# Nanobody mutations against an Xcc1710-like domain

The target is a bacterial Xcc1710-like domain-containing protein.

Target sequence: MLHQQSTPNVNTIRAIEPGRIKINDQFYDNSLLVTAEIIDNNWIVNKPEELTVEIIEELLNHQPEIIIIGSGLKHHFLDPMLTLTATQQGIGIEIMTTEAACHTYNILIGEDRDVLAALII

Starting nanobody, numbered sequentially rather than by an antibody scheme: QVQLVESGGGLVQAGGSLRLSCAASGIVSSLAVMGWYRQAPGKERELVAGIILSDDSAYYADSVKGRFTISRDNAKNTVYLQMNSLKPEDTAVYYCAALARSSSENYYWGQGTQVTVSS

Predicted structure:
């Protein structure tokens, strides 16, 4: 169970359970995007193998400082050509399991960093 | 579908130059990124240079910055890798690769062309 400190008025991940994630006071059981200000629970990516250049560019349109992709339960490698557009814009992009992504998101939010987490559930 | 055909590899002395070409055919308008990977014996394939087709911005691995230049001829759907100041460490099979904008995990690969740099 993820345990987290939060600052007021920012989206914070409070718990990670099988098949769902608690953000603030609600559980979400579909893949989603989360930043300090938004929750978009209509993200259609269900497997990291579904990531495309177009999907990466859609994440970049939020203009975050860093993108953290949660790949679900298994590790997934992002080939550099897939993320080249992020690299060329100077936006950090990392992939890790969804549990690790949730922890990393909360750390970065707590440091007042501009992070977008794209979480596959 | 997209097909990639490389040319321009060969044997060259250290300090020399080669120019690799990668001609793309098929549904090339779907492509977002093209680039060059290389694989030396016993090593993993690594991205050497890449080019974003919408604006021609280029990426280079640190090991080749200042020596290699990626460019393209849009009229011929061809991407080039100009390799200058070649070193024995550049010896590898070089592969052209392309990635479609909306296709997941689908790389198109050329057959590879050998570059051998003798000391």
């Amino acid at each position: 169970m993820l345990h987290q400190q939060s600052t007021p008025n920012v989206n914070t991940i409070r718990a990670i359970e099988p098949g769902r994630i608690k953000i603030n006071d609600q559980f979400y059981d579909n893949s989603l995007l989360v930043t300090a200000e938004i929750i978009d629970n209509n993200w259609i990516v269900n497997k990291p193998e579904e990531l495309t250049v177009e999907i990466i560019e859609e994440l970049l349109n939020h203009q975050p400082e860093i993108i953290i992709i949660g790949s679900g339960l298994k590790h997934h490698f992002l080939d550099p050509m897939l993320t080249l557009t992020a690299t060329q814009q100077g936006i950090g992009i990392e992939i890790m399991t969804t549990e690790a992504a949730c922890h990393t998101y909360n750390i970065l939010i707590g440091e007042d960093r501009d992070v977008l987490a794209a979480l596959i559930i | 579908q997209v097909q990639l055909v490389e040319s321009g590899g060969g044997l060259v002395q250290a300090g020399g130059s080669l120019r690799l070409s990668c001609a793309a055919s098929g549904i090339v308008s779907s492509l977002a990124v093209m680039g060059w990977y290389r694989q030396a014996p016993g090593k993993e394939r690594e991205l050497v240079a890449g080019i974003i087709l919408s604006d021609d911005s280029a990426y280079y691995a640190d090991s080749v910055k200042g020596r290699f230049t990626i460019s393209r001829d849009n009229a011929k759907n061809t991407v080039y890798l100009q390799m200058n100041s070649l070193k024995p460490e550049d010896t590898a099979v070089y592969y052209c690769a392309a990635l479609a904008r909306s296709s997941s995990e689908n790389y198109y690969w050329g057959q590879g062309t050998q570059v051998t740099v003798s000391s």

All structures and binding effects described here come from computational prediction, and none was measured in a laboratory.

## CDR3 and CDR1 at the acidic residues and Val53

The first variant pairs R101K with S104D in CDR3 and is predicted to bind more weakly than the starting design, which remains the template. Arg101 forms a salt bridge with target Glu57 and backbone hydrogen bonds with target Val53 and Glu54, whereas lysine keeps only the Glu54 bond. Asp104 loses serine's contacts with target Glu49 and Glu50, perhaps through charge repulsion. Either mutation could be responsible.

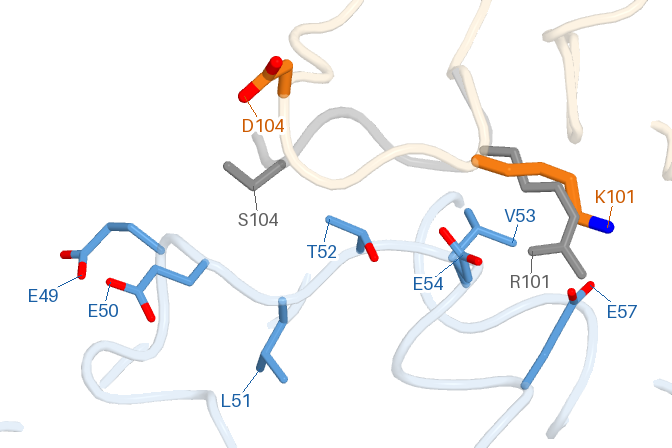
R101K and S104D beside target Glu49, Glu50, Val53, Glu54 and Glu57, with old side chains gray, new ones orange and target residues blue. Each close-up shows one of several predicted models, with close polar atoms joined by dashes; a bond that most other predictions lack is treated as absent in the text.

V33A in CDR1 with Y107N in CDR3 is predicted to be neutral. Ala33 hardly reaches target Met81, and Asn107 gives up tyrosine's hydrogen bond to target Asp79 and its packing on Asp79 and Met81. New contacts elsewhere, including a backbone bond from Ser103 to target Val53, may compensate. Neither mutation is kept.

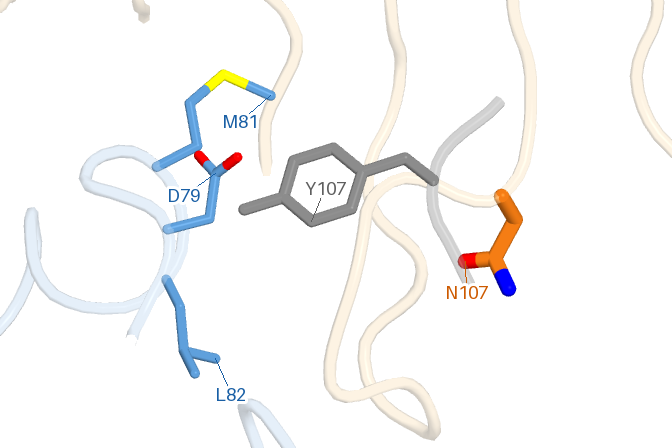
Y107N beside target Asp79, Met81 and Leu82.

Combining S102V and Y107D leaves predicted binding about the same, and the template stands. Position 102 only grazes target Thr52 and Glu54 either way. Asp107 makes no lasting contact, though binder Asn106 now rests against target Met81. The tyrosine appears dispensable.

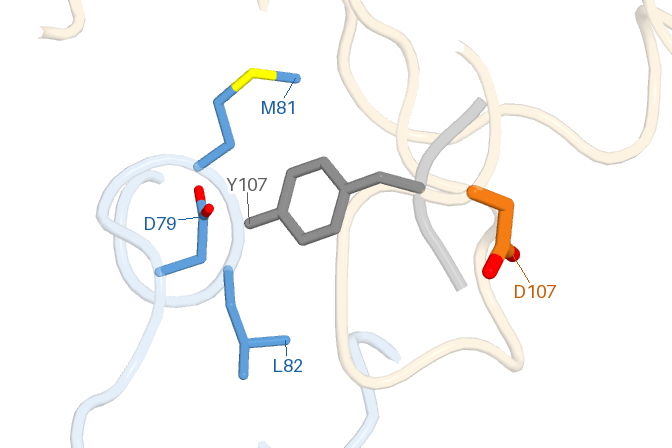
Y107D with target Asp79, Met81 and Leu82.

A32P, alone in CDR1, is predicted to be deleterious. Proline still touches target Val53, as alanine does, but Arg101 loses its backbone bond to that residue, and Ser104 and Tyr107 lose some packing. The rigid ring may disturb how the neighboring CDR3 sits.

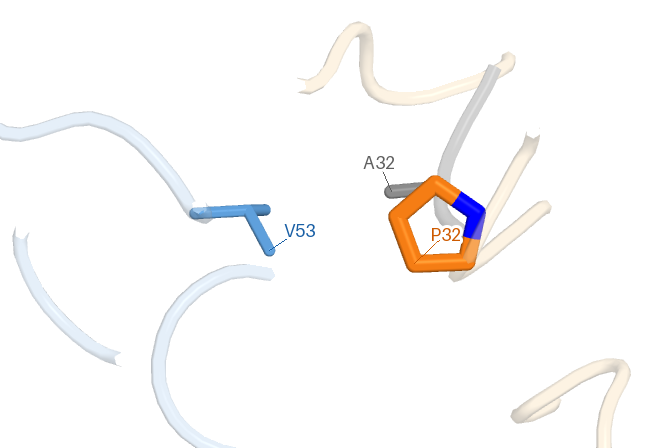
A32P next to target Val53.

I52L and S57R in CDR2, together with R101K, give a predicted loss. Leu52 preserves the packing on target Leu84, Thr85 and Gln88, and Arg57 adds packing and a hydrogen bond at Gln88. Lys101 again lacks the salt bridge to target Glu57 and the bond to Val53, making it the likeliest cause, although this variant does not isolate it.

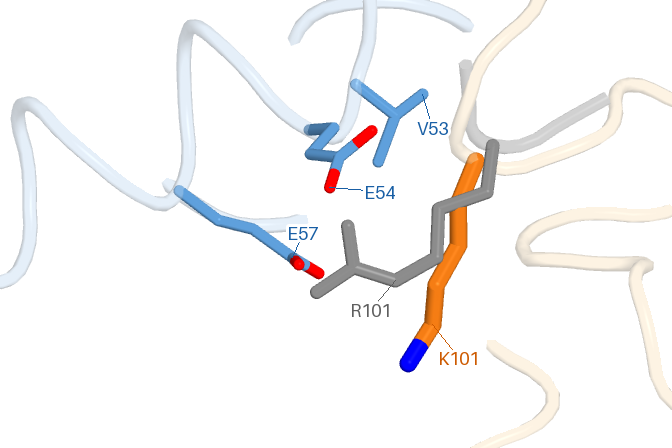
R101K facing target Val53, Glu54 and Glu57.

## Around target Asp79 and Met81

With A98K, at the base of CDR3, the nanobody is predicted to bind more weakly. Both side chains merely brush target Met81, so the contacts do not explain the result.

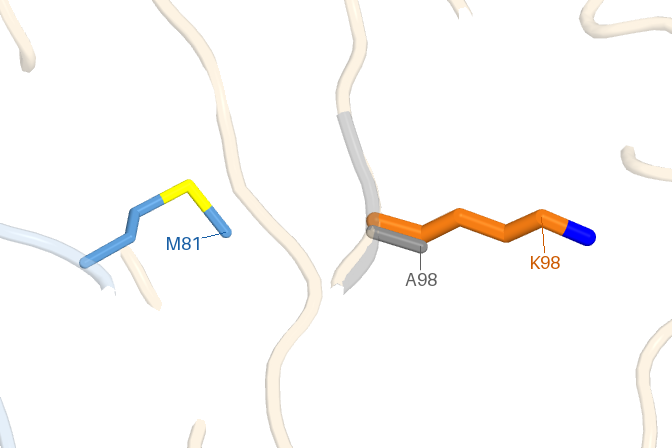
A98K near target Met81.

A variant carrying M34G, S57L and L99F, one in each CDR, is predicted to be deleterious. Positions 34 and 57 stay at the fringe of the interface. Phe99 keeps leucine's contacts with target Val53 and Leu82 and also reaches Asp79 and Met81, but Arg101 loses its Val53 bond and Tyr107 leaves Met81. The ring may crowd its neighbors, or Gly34 may loosen the nanobody core.

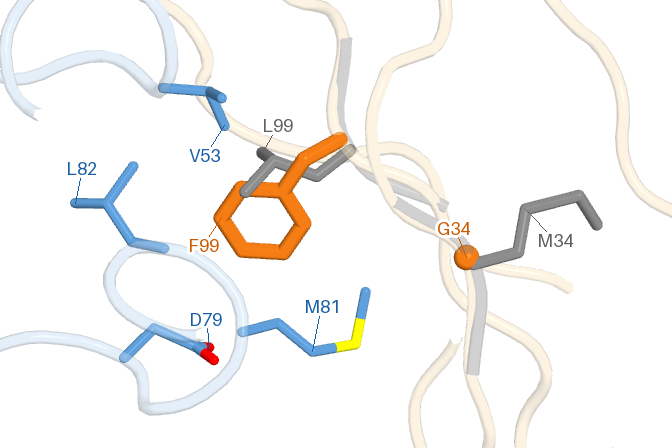
L99F and M34G with target Val53, Asp79, Met81 and Leu82.

Y59P in CDR2 plus Y107F makes no appreciable difference to predicted binding and is not adopted. Pro59 still lies against target Leu84, which binder Val33 now also reaches. Phe107 retains the packing on target Asp79 and Met81 without the hydrogen bond, suggesting that the hydroxyl adds little. Arg101 loses its bond to target Val53 here too, so that change does not always bring a penalty.

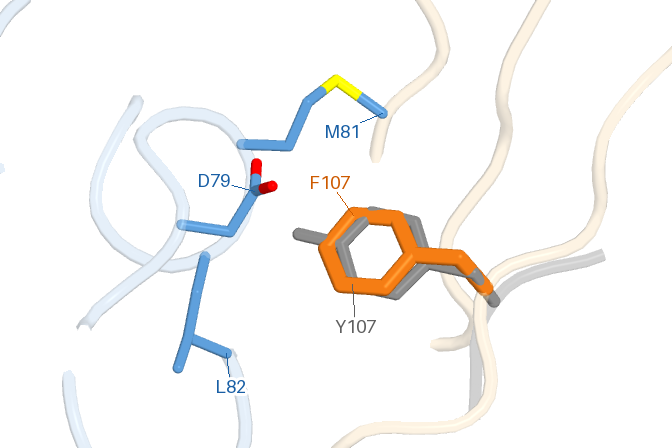
Y107F beside target Asp79, Met81 and Leu82.

Introducing V28I, R101S and E105A together brings a predicted loss. Position 28 in CDR1 stays out of contact, and Ala105 drops the packing on target Glu49. Ser101 holds the backbone bond to target Glu54 but loses the Val53 bond and the Glu57 salt bridge. The resemblance to the lysine variants points toward a need for arginine.

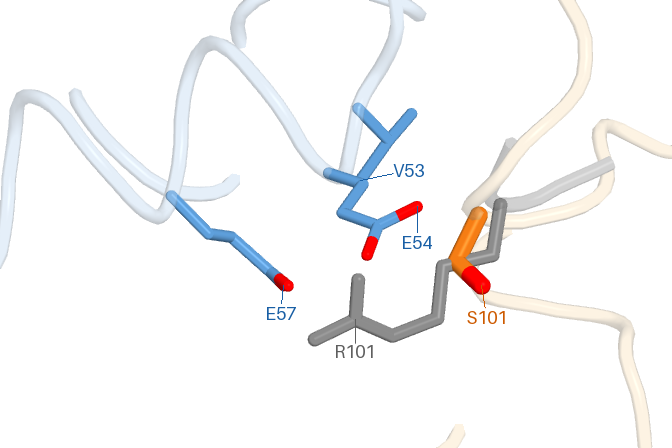
R101S facing target Val53, Glu54 and Glu57.

The single mutation Y107L is predicted to be beneficial, and this variant becomes the template. Leucine packs against target Asp79 and Met81 with no hydrogen bond. Since asparagine, aspartate and phenylalanine all appear in neutral variants, a compact aliphatic group may simply fit best beside the methionine. No new contact accounts for the gain.

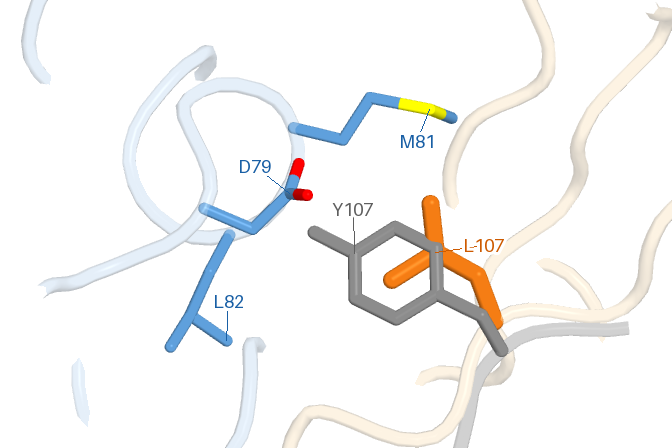
Y107L against target Asp79, Met81 and Leu82.

## CDR3 along target Pro48 to Glu57

On the Leu107 template, A32L with S103F produces a large predicted loss. Leu32 still meets target Val53, while Phe103 loses even serine's faint contacts. Arg101 forfeits both backbone bonds, and Ser104 its bond to target Glu49. Extra bulk at either position could lift CDR3 off the target, and the earlier proline result casts suspicion on position 32.

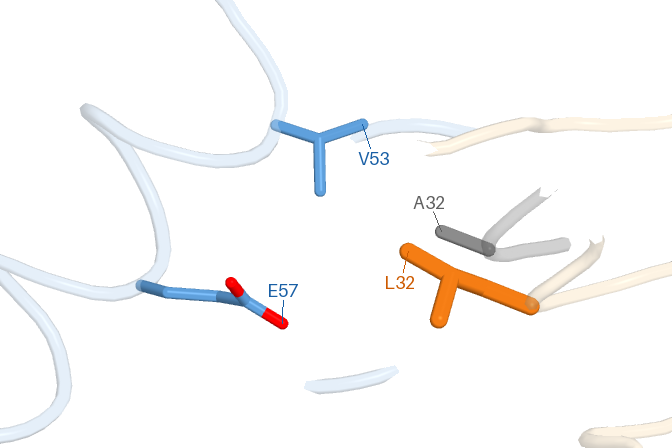
A32L near target Val53 and Glu57.

The variant with S102N and S104V is predicted to bind far more weakly. It cannot be placed reliably on the target, so its contacts are unknown. Valine lacks the hydroxyl of Ser104, a residue that bonds to the backbone of target Glu49, and its branching may suit the loop poorly. Asn102 could also contribute.

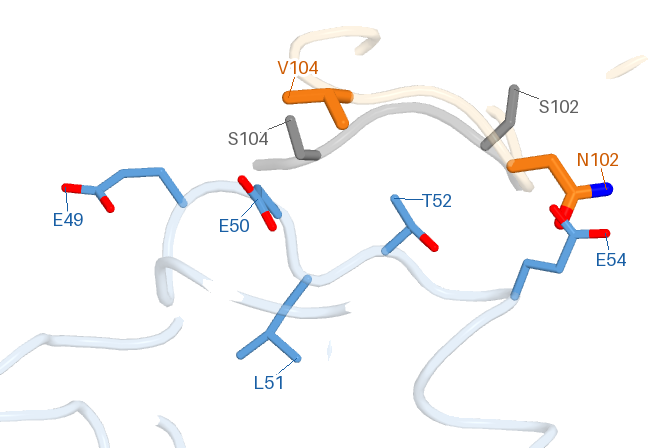
S104V and S102N, with the variant laid onto the template's pose, near target Glu49, Glu50, Thr52 and Glu54.

S104G with E105Q yields a predicted gain, and both mutations join the template. Gly104 surrenders serine's contacts with target Glu49 and Glu50. Where Glu105 bonds only to target His76, Gln105 keeps that bond, adds others to the backbone of Pro48, Glu49 and Leu51, and packs against Leu82.

A neutral amide can donate hydrogen bonds and avoids repulsion from this acidic stretch, while glycine may let the loop bend to deliver it. Their shares cannot be separated, but the Ser104 hydrogen bond is evidently replaceable.

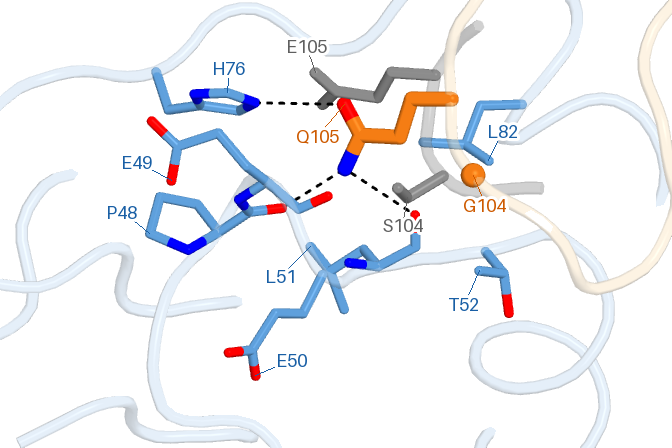
E105Q and S104G among target Pro48, Glu49, Leu51, His76 and Leu82.

A58P in CDR2 combined with Q105G is predicted to be strongly deleterious. The nanobody adopts a different pose, without the glutamine's network or the backbone bond from Ala58 to target Gln88. Glycine has no side chain to offer and proline has no backbone NH, so anchors may be lost at both ends of the interface.

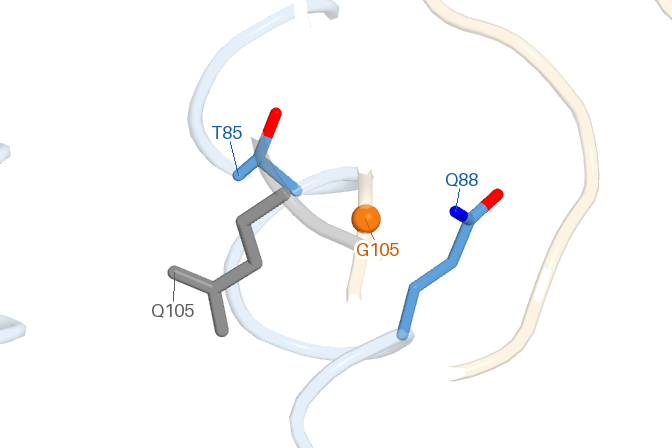
Q105G, with the old binder laid onto the new pose, near target Thr85 and Gln88.

R101K by itself results in a predicted loss. Lysine keeps the backbone bond and packing at target Glu54, but the Glu57 salt bridge and Val53 bond disappear, as does a bond from binder Ser57 to target Gln88. This isolates what the earlier combinations suggest: positive charge is not enough. Arginine's longer reach and broad guanidinium group probably let it engage Glu57 while the backbones stay paired.

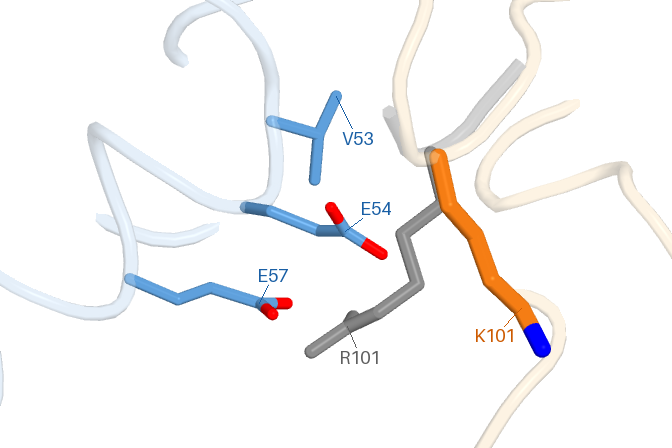
R101K alongside target Val53, Glu54 and Glu57.

## CDR1, CDR2 and the target helix from Pro80 to Gln88

With V33I, S54R and S57W, the nanobody is predicted to bind more tightly, and all three enter the template. Ile33 extends valine's contact with target Met81 to Leu84. Trp57 exchanges serine's hydrogen bond to target Gln88 for packing across Thr87 and Gln88, while position 54 remains out of contact. Binder Asp55 replaces Ala58 as a hydrogen-bond partner for Gln88, and Ser102 gains a bond to target Glu54. Fuller coverage of the helix is a plausible cause, though no single mutation can be credited.

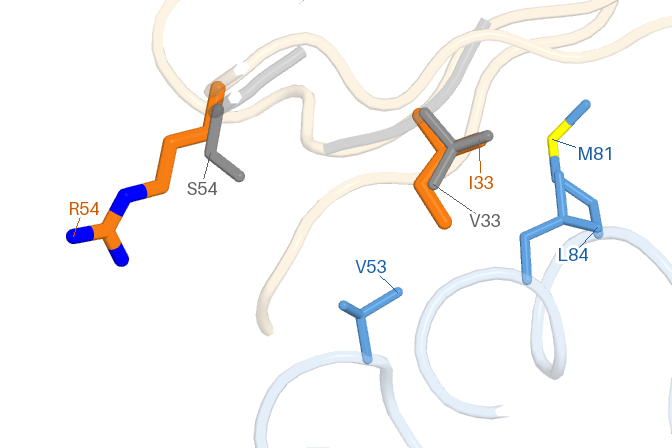
V33I and S54R with target Val53, Met81 and Leu84.

Adding G35W in CDR1 with L99F and S102K in CDR3 is predicted to be neutral, so the template is retained. The pose, however, changes. Trp35 lies against target Met96 and Ala100, whereas glycine only skims Met81. Position 99 moves from target Val53, Met81 and Leu82 to a patch including Ile66, Ile68 and Leu108, and Lys102 loses the bond to target Glu54. The large rings may fit the original site poorly, and this result is no evidence that it tolerates them.

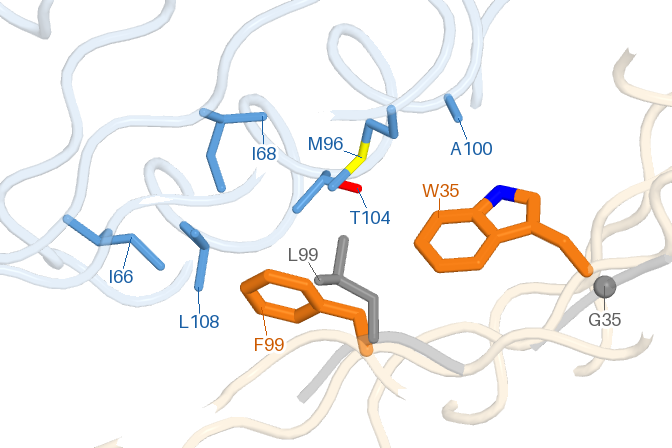
L99F and G35W, with the old binder laid onto the new pose, among target Ile66, Ile68, Met96, Ala100, Thr104 and Leu108.

I52L on its own leaves predicted binding essentially unchanged and is not carried forward. Leucine keeps the contacts with target Thr85 and Gln88 but lets go of Leu84. That may matter little because binder Ile33, Leu47 and Tyr59 already surround it.

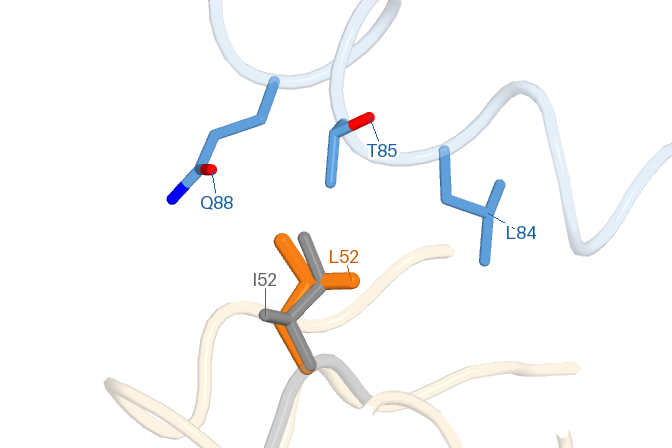
I52L beside target Leu84, Thr85 and Gln88.

## The interface as a whole

The best design carries V33I, S54R, S57W, S104G, E105Q and Y107L. It is predicted to bind far more tightly than the starting nanobody, with a confidently modelled interface.

Final sequence: QVQLVESGGGLVQAGGSLRLSCAASGIVSSLAIMGWYRQAPGKERELVAGIILRDDWAYYADSVKGRFTISRDNAKNTVYLQMNSLKPEDTAVYYCAALARSSGQNLYWGQGTQVTVSS

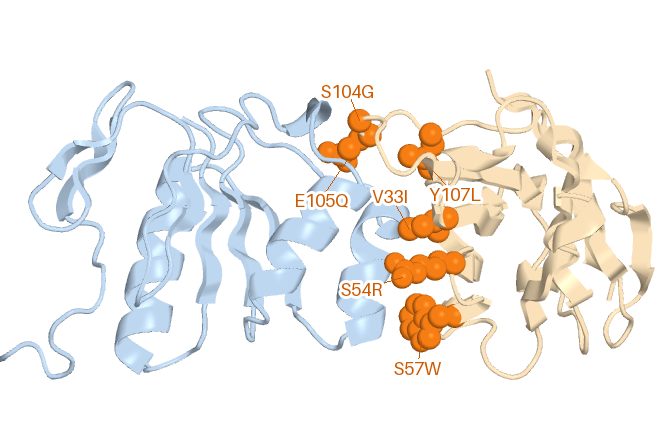
The whole final complex, with the target pale blue, the binder pale orange and the side chains that differ from the start as orange spheres.

Along the target's acidic stretch from Pro48 to Glu57, the predictions favor a CDR3 that hydrogen-bonds to the backbone. That means arginine at binder position 101, which also reaches target Glu57, and glycine at 104 paired with glutamine at 105, which also engages target His76. Alanine is preferred at binder position 32, against target Val53.

Around the target helix bearing Met81 and Leu84, they favor mid-sized aliphatic side chains: the binder's Ile33, Leu47, Leu99 and Leu107, with isoleucine or leucine at 52. Binder Trp57 covers the end of the helix, and framework Tyr37, never varied, bonds to target Asp79.

The predictions argue directly against lysine at binder positions 98 or 101 and proline at 32. Combined mutations also counsel against bulk at 32 and 103, Asn102 with Val104, Pro58 with Gly105, and large aromatics at 35 and 99, which accompany either weaker predicted binding or a move to another surface.